Fitting a minibinder to a BetI-type repressor

How does a small protein grip a surface where oily side chains sit right beside charged ones? Covering the oily groups is favorable, but taking water away from a charge is costly unless a polar partner replaces it. That is the problem posed by this largely helical site on a bacterial BetI-type transcriptional repressor C-terminal domain-containing protein.

The target sequence: MHRARKRIEGLDRGLPDLEYAQAVAEEVLPLDAERRIEMEVWLALSVGSLNDRELQNMCATSDQALQRLCVRLVERLHYGAVGGGKEASAELEARRLHALLDGLALQLIRQTAESPATWACEVVRAHLRGLLTN

The starting binder, 78 residues long, meets the site with two helices: SREEEIRILREILAAAREHIKYSAPAGGYQRERDAARASGDTATAAELQAILDELDPPVQRPLKKVLALVKEYAALDN

Predicted structure:
């Protein structure tokens, strides 16, 4: 999470809302060699956390940081939504986005590193566009 | 550096996998020991405790390595 946070901090916050949210989401997905190793580490620590309190705390901290990131993305997209004021709970939509990113990461890691990952980016964009238009 | 970041990540991955190799079966033995204790089967509980005692060093060594490497990784750009 620490290195993804630094990459996210380097993103152009002046991007249109959809493009910014997409870029942020892609920083936490295993889309290149470095991000793939980061995700493999996270998965291994998550398995270890089942039997170790210190790893459990570390994984919980990382999970909470990703959840907060998802809240910020949903709030930004709701602010830009056509028709103004969104009534849906930002927390519920953030948990949905978080679950989507975790699921995509797992599917990507189960592929070989040479497999195309553009499908996952398309899934993310479709989901984020739905948040923006609804 | 990027090369240092990748090196440390690979070391963490190897240590985490080594930790799981021993911690996963240790978790199973721990549950069996607790069940044996709850049923009053002290002989089985003692046998399981002996196994757990032998598994503790190979569980703890890679765990300590993971924790140290994670701290080193976090400090690279600070």
């Amino acid at each position: 999470m620490h290195r993804a946070r630094k990459r996210i901090e380097g993103l152009d916050r002046g991007l249109p809302d959809l493009e910014y949210a997409q870029a942020v989401a892609e920083e936490v997905l295993p889309l290149d060699a470095e991000r793939r190793i980061e995700m493999e580490v996270w998965l291994a620590l998550s398995v270890g956390s089942l039997n170790d309190r210190e790893l459990q705390n570390m994984c919980a901290t990382s999970d909470q940081a990703l959840q907060r990131l998802c809240v910020r993305l949903v709030e930004r997209l709701h602010y830009g939504a056509v028709g103004g004021g969104k009534e849906a709970s930002a927390e519920l939509e953030a948990r949905r986005l978080h679950a989507l990113l975790d699921g995509l990461a797992l599917q990507l890691i189960r592929q070989t590193a040479e497999s195309p990952a553009t499908w996952a980016c398309e899934v993310v964009r479709a989901h984020l566009r739905g948040l923006l238009t609804n | 550096s990027r090369e240092e970041e990748i090196r440390i990540l690979r070391e963490i991955l190897a240590a985490a996998r080594e930790h799981i190799k021993y911690s996963a079966p240790a978790g199973g033995y721990q549950r069996e020991r607790d069940a044996a204790r709850a049923s009053g089967d002290t002989a089985t509980a003692a046998e399981l405790q002996a196994i757990l005692d032998e598994l503790d060093p190979p569980v703890q060594r890679p765990l300590k390595k993971v924790l140290a490497l994670v701290k080193e990784y976090a400090a690279l750009d600070n």

Every structure and every effect on binding here is a computed estimate, not a measurement. Each candidate makes one or two swaps in the incumbent, the best design so far, and is compared with it. Swapped residues always belong to the binder, and the target's residues are identified as such.

1. I6, on the first helix, grazes target I37, while A74, on the second, lightly touches target H2 and R3. Does I6A with A74W enhance binding? Prediction: No, it reduces binding. The candidate cannot be reliably placed on the target. Trimming an oily contact or adding a bulky ring could each be responsible, and neither swap is kept.

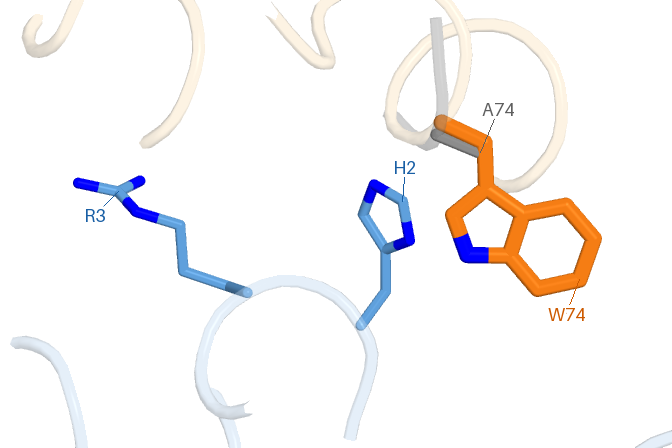
A74W beside target H2 and R3, with the old side chain gray, the new one orange and target residues blue. Only one of the repeated predictions is pictured each time, with dashes for its possible hydrogen bonds; only those that persist from model to model count as bonds in the text.

2. L9, on the first helix, rests against target I37 and E38. Does L9I raise, lower or preserve binding? Prediction: It lowers it sharply. No dependable bound structure emerges. Isoleucine is as large and oily as leucine but branches closer to the backbone, which suggests that shape matters here.

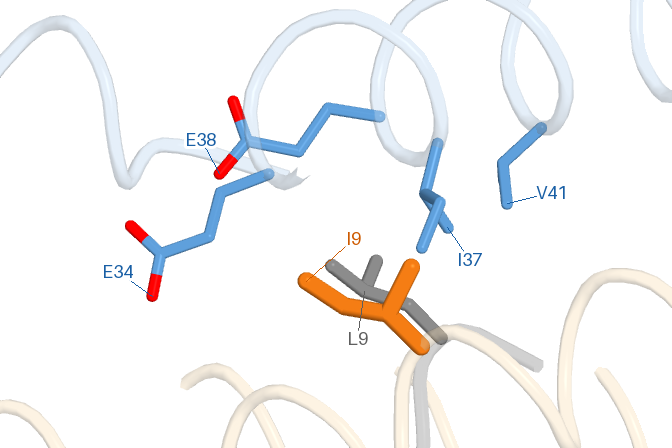
L9I with target E34, I37, E38 and V41.

3. G27, on the first helix, just reaches target N51. If the incumbent acquires G27P, which way does binding move? Prediction: Downward, most likely. The new contacts are uncertain. Proline adds bulk and lacks the backbone hydrogen that helices use for bonding, so it may crowd or distort this stretch.

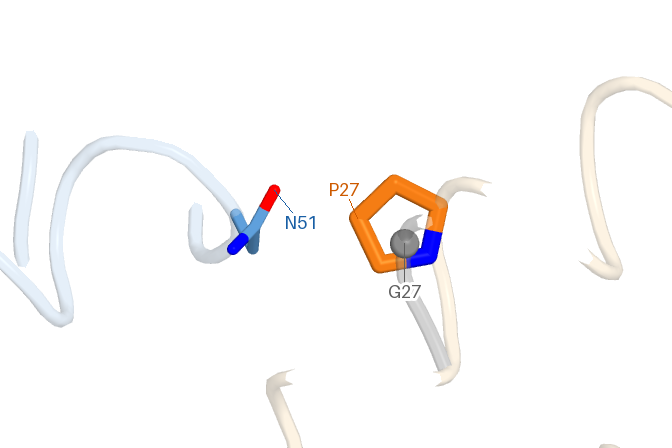
G27P beside target N51.

4. L63, on the second helix, lies against target D52 and L55. Is L63F an improvement in binding? Prediction: No, a large regression. The binder's placement becomes unclear. A rigid aromatic ring may fit poorly at this partly acidic patch, where it offers no hydrogen bond.

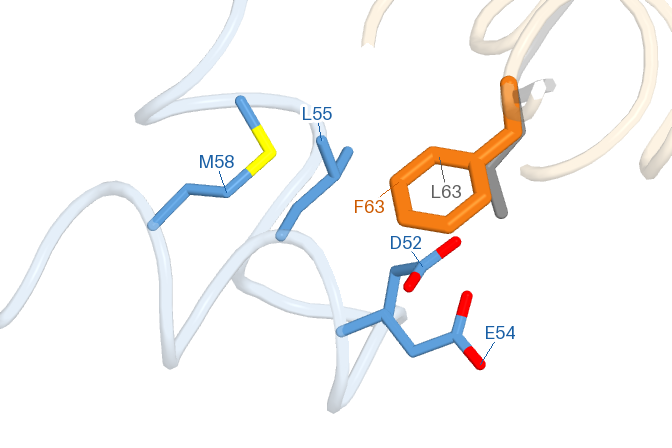
L63F with target D52, E54, L55 and M58.

5. K21, on the first helix, has no consistent contact with the target. What does K21Y do to binding strength? Prediction: Binding strength decreases. With no old interaction to lose and no trustworthy new structure, the contacts do not explain this result.

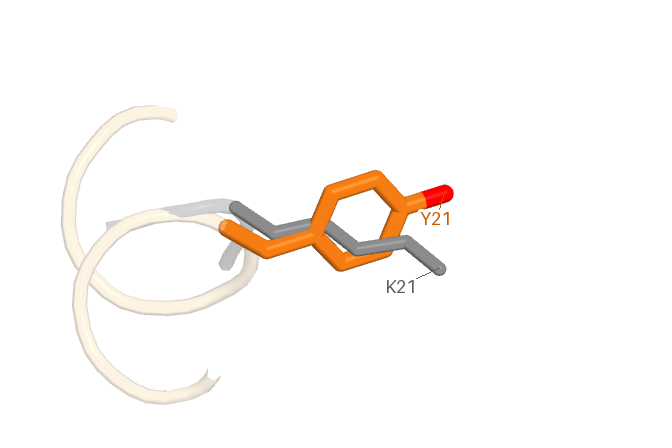
K21Y, with no target residue near enough to draw.

6. L67, on the second helix, leans on target E54. Does L67Y make the binder less sticky toward the target? Prediction: Yes, less sticky. Where the tyrosine ends up is uncertain, but its ring may be too large for the space that leucine occupies.

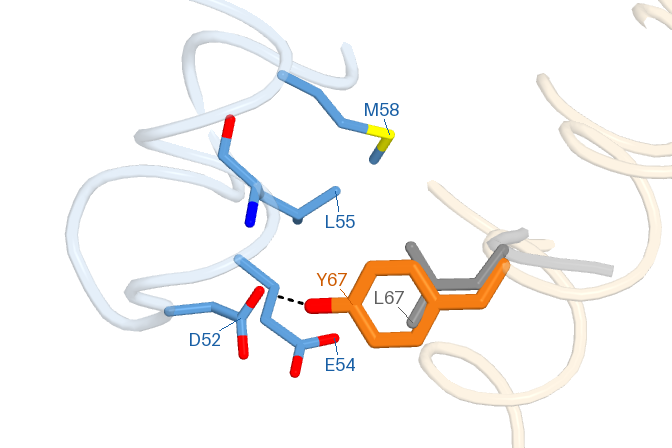
L67Y with target D52, E54, L55 and M58.

7. L76, in the binder's tail, brushes target R3. Does L76M enhance binding? Prediction: No, binding is about the same. Methionine brushes target K6 instead, and binder Y73 loses its hydrogen bond to target E38. This peripheral position seems to tolerate either oily side chain. The starting design remains the incumbent.

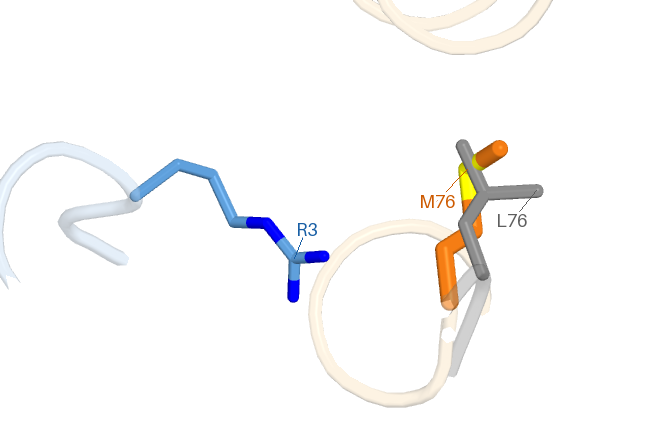
L76M beside target R3.

8. Back on the first helix, L9 contacts target I37 and E38. Is binding raised, lowered or preserved by L9F? Prediction: Lowered, and by a lot. The complex is too uncertain to interpret. Phenylalanine, like isoleucine, keeps the position hydrophobic, so oiliness alone appears insufficient.

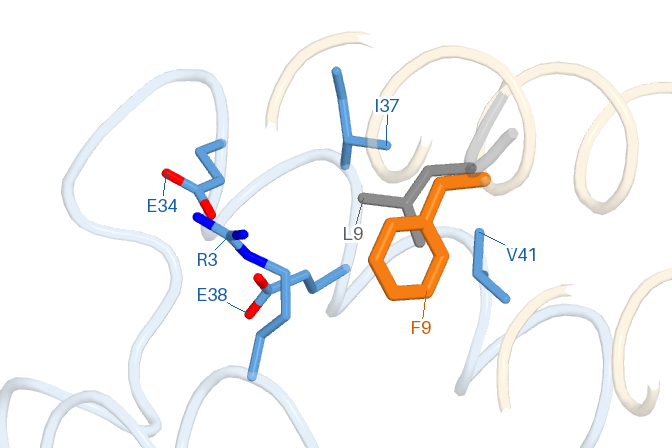
L9F with target R3, E34, I37, E38 and V41.

9. V66, on the second helix, makes light contact with target L45 and L55. Where would V66K send binding? Prediction: Steeply downward, most likely. No clear binding arrangement results. The probable cost is a charged amine pushed toward two leucines, which cannot replace the water it gives up.

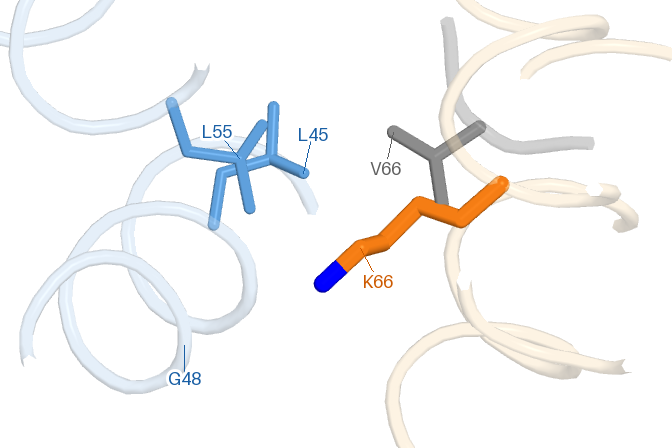
V66K with target L45, G48 and L55.

10. I20, on the first helix, covers target A44 and V47. Does I20F improve binding? Prediction: No, it is a regression. The ring's contacts cannot be assigned, though this patch of small hydrophobic residues may match the more compact isoleucine better.

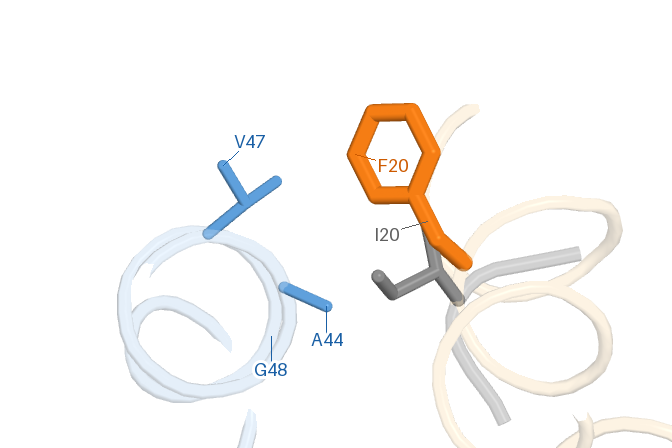
I20F with target A44, V47 and G48.

11. L63 meets target D52 and L55, while D77, in the tail, forms a salt bridge with target R3 and a backbone hydrogen bond with target K6. How does L63P with D77E affect binding strength? Prediction: It decreases. The bound geometry is unresolved. Proline could disturb the second helix, or the longer glutamate could misalign the tail.

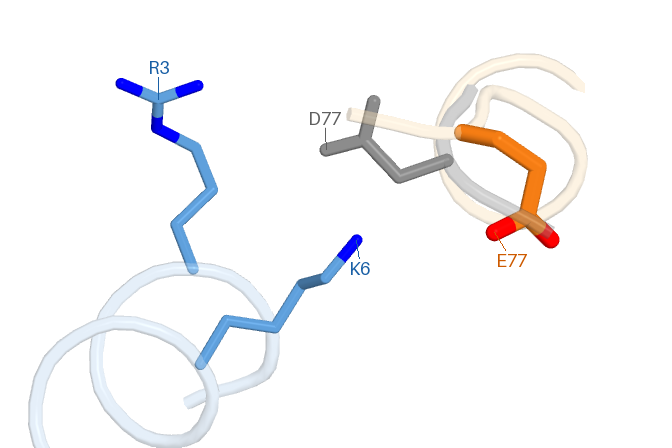
D77E beside target R3 and K6.

12. I6 has only a glancing contact with target I37. With I6K, does the binder become less sticky? Prediction: Yes, it does. There is no reliable view of the new contacts. Together with the earlier candidate containing I6A, this suggests that a substantial oily side chain is useful here.

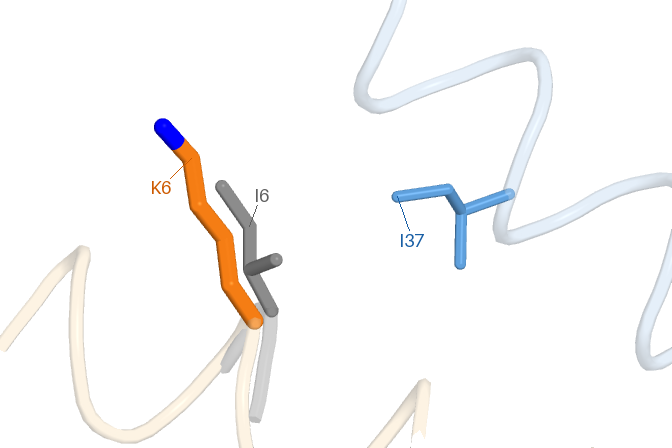
I6K beside target I37.

13. L9 still sits against target I37 and E38. Does L9W enhance binding? Prediction: No, it greatly reduces binding. The binder has no convincing placement. With isoleucine, phenylalanine and tryptophan all faring much worse, the likeliest reading is a snug fit around leucine's particular shape.

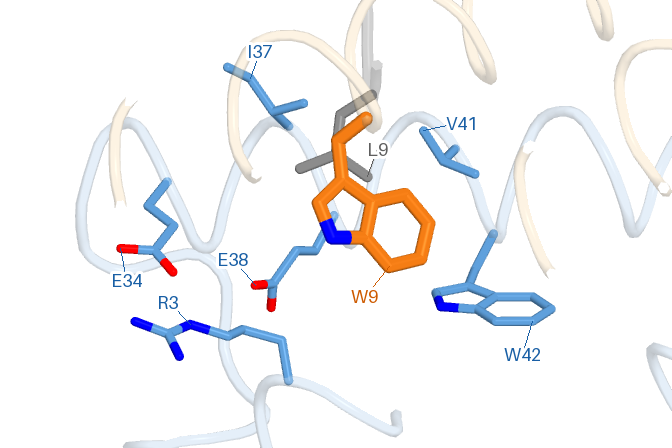
L9W with target R3, E34, I37, E38, V41 and W42.

14. G27 skims target N51, and A74 skims target H2 and R3. Does G27L with A74R raise, lower or preserve binding? Prediction: It lowers it. The structure is uncertain. Both swaps enlarge small residues, and arginine brings positive charge near target R3, so crowding or repulsion could contribute.

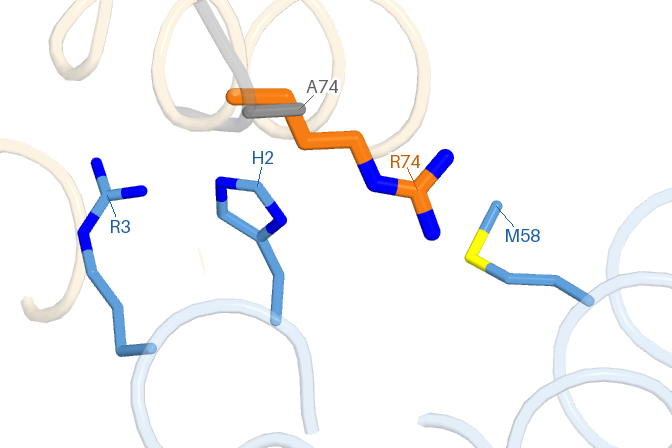
A74R with target H2, R3 and M58.

15. On the first helix, L13 presses against target E40 and V41, while R31 has no regular target partner. Which way would binding move with L13K and R31T? Prediction: Probably downward. No firm contacts can be read. Losing oily cover over target V41 is a plausible cause, but R31T may also matter.

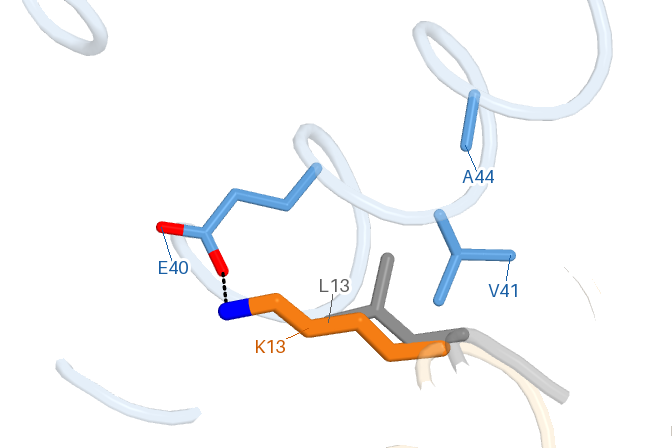
L13K with target E40, V41 and A44.

16. L63 presents a plain hydrocarbon to target D52 and L55. Is L63K an improvement in binding? Prediction: Yes, an improvement. Lysine lies along target D52 and E54 and forms salt bridges with them. Its flexible chain and positive tip apparently suit this acidic patch better than leucine does. This candidate becomes the incumbent.

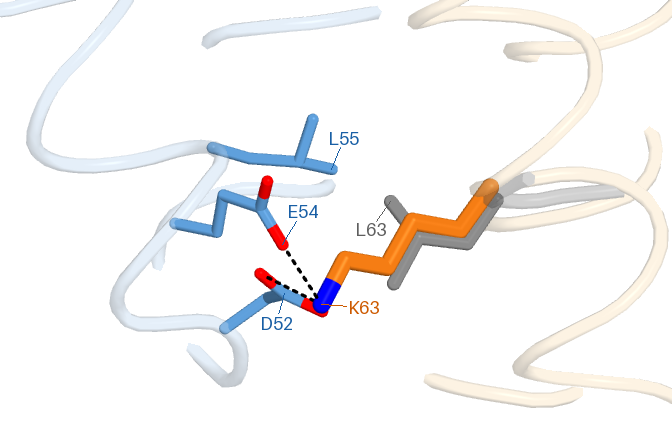
L63K with target D52, E54 and L55.

17. E5, on the first helix, forms a salt bridge with target R3 but also sits near the like charge of target E34. What is the impact of E5A on binding strength? Prediction: Binding strength increases. Alanine stays in contact with target R3, and binder I6 now settles against target E34. Relief from repulsion seems to outweigh the lost bridge. The new incumbent carries E5A and L63K.

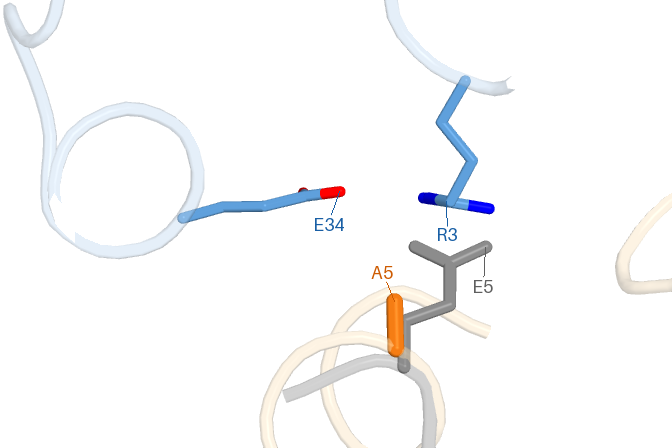
E5A with target R3 and E34.

18. L13 contacts target E40 and V41, and K63 pairs with the charges of target D52 and E54. Does L13I with K63Y leave the binder less sticky? Prediction: Yes, far less sticky. Isoleucine keeps the same partners, while tyrosine gives up the salt bridges and lies against target E54, L55 and M58. Binder H19 moves from target G48 to target D52 and L55, hydrogen bonding to the aspartate. Binder R17 loses its bridge to target E40, and binder I20 loses contact with target A44. The interface appears to shift, though neither swap can be blamed alone. Both are dropped.

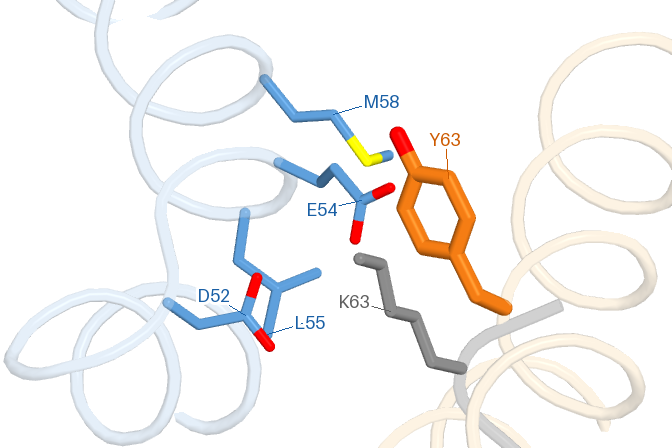
K63Y with target D52, E54, L55 and M58.

19. A24, on the first helix, grazes target N51, while K63 bridges to target D52 and E54. Does A24T with K63Q enhance binding? Prediction: Yes, it enhances binding. Threonine still only grazes target N51. Glutamine hydrogen bonds to target D52 and fits against target D52, E54 and L55. Binder A16 gains contact with target A44, and binder H19 meets target D52 with a hydrogen bond. A neutral polar group may serve this patch well, but the two swaps' contributions cannot be separated. Both join the incumbent.

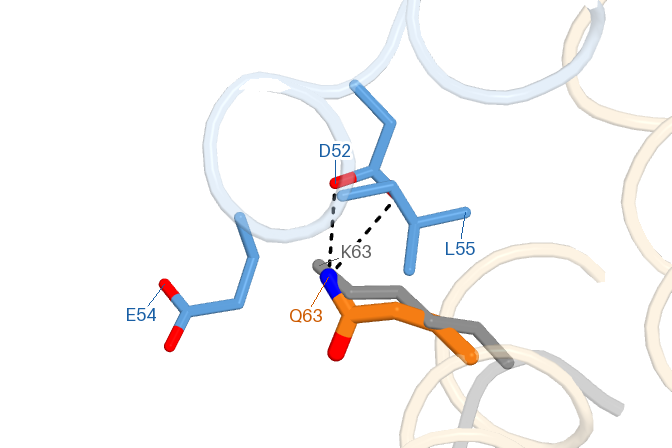
K63Q with target D52, E54 and L55.

That candidate is the best overall. It differs from the start by E5A, A24T and L63Q, ranks far above it in predicted binding, and has a confidently modelled interface.

Its sequence: SREEAIRILREILAAAREHIKYSTPAGGYQRERDAARASGDTATAAELQAILDELDPPVQRPQKKVLALVKEYAALDN

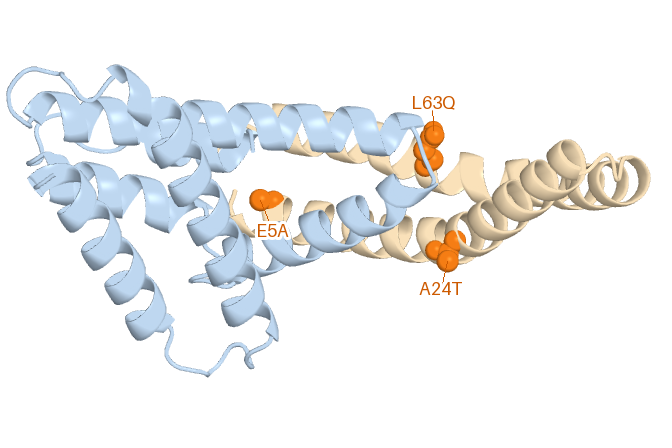
The whole final complex, with the target pale blue, the binder pale orange and side chains that differ from the start as orange spheres.

So what does this target want? The predictions favor a closely fitted aliphatic center. On the binder's first helix, I6, L9, I12, L13, A16 and I20 cover the target strip containing I37, V41, A44, L45 and V47. On the second, V66 and V70 meet target L45 and M58. Leucine looks especially important at position 9, and even the initially light contacts at 6 and 66 tolerate lysine poorly.

Around that center, the predictions favor polar partners for the target's acids. Binder position 63 does best with a flexible hydrogen bond donor, either lysine or, alongside T24, glutamine. In the final model, binder H19 also bonds to target D52, binder R2 and R17 form salt bridges with target D32 and E40 respectively, and binder Y73 hydrogen bonds to target E34 and E38. At position 5, small, neutral alanine is preferred to an acid near target E34.

The predictions argue against aromatic rings at binder positions 9, 20, 21, 63 and 67, proline within the helices, and charges aimed at the oily strip. They also suggest judging each salt bridge by its surroundings, since a charge that attracts one target residue may repel another close by.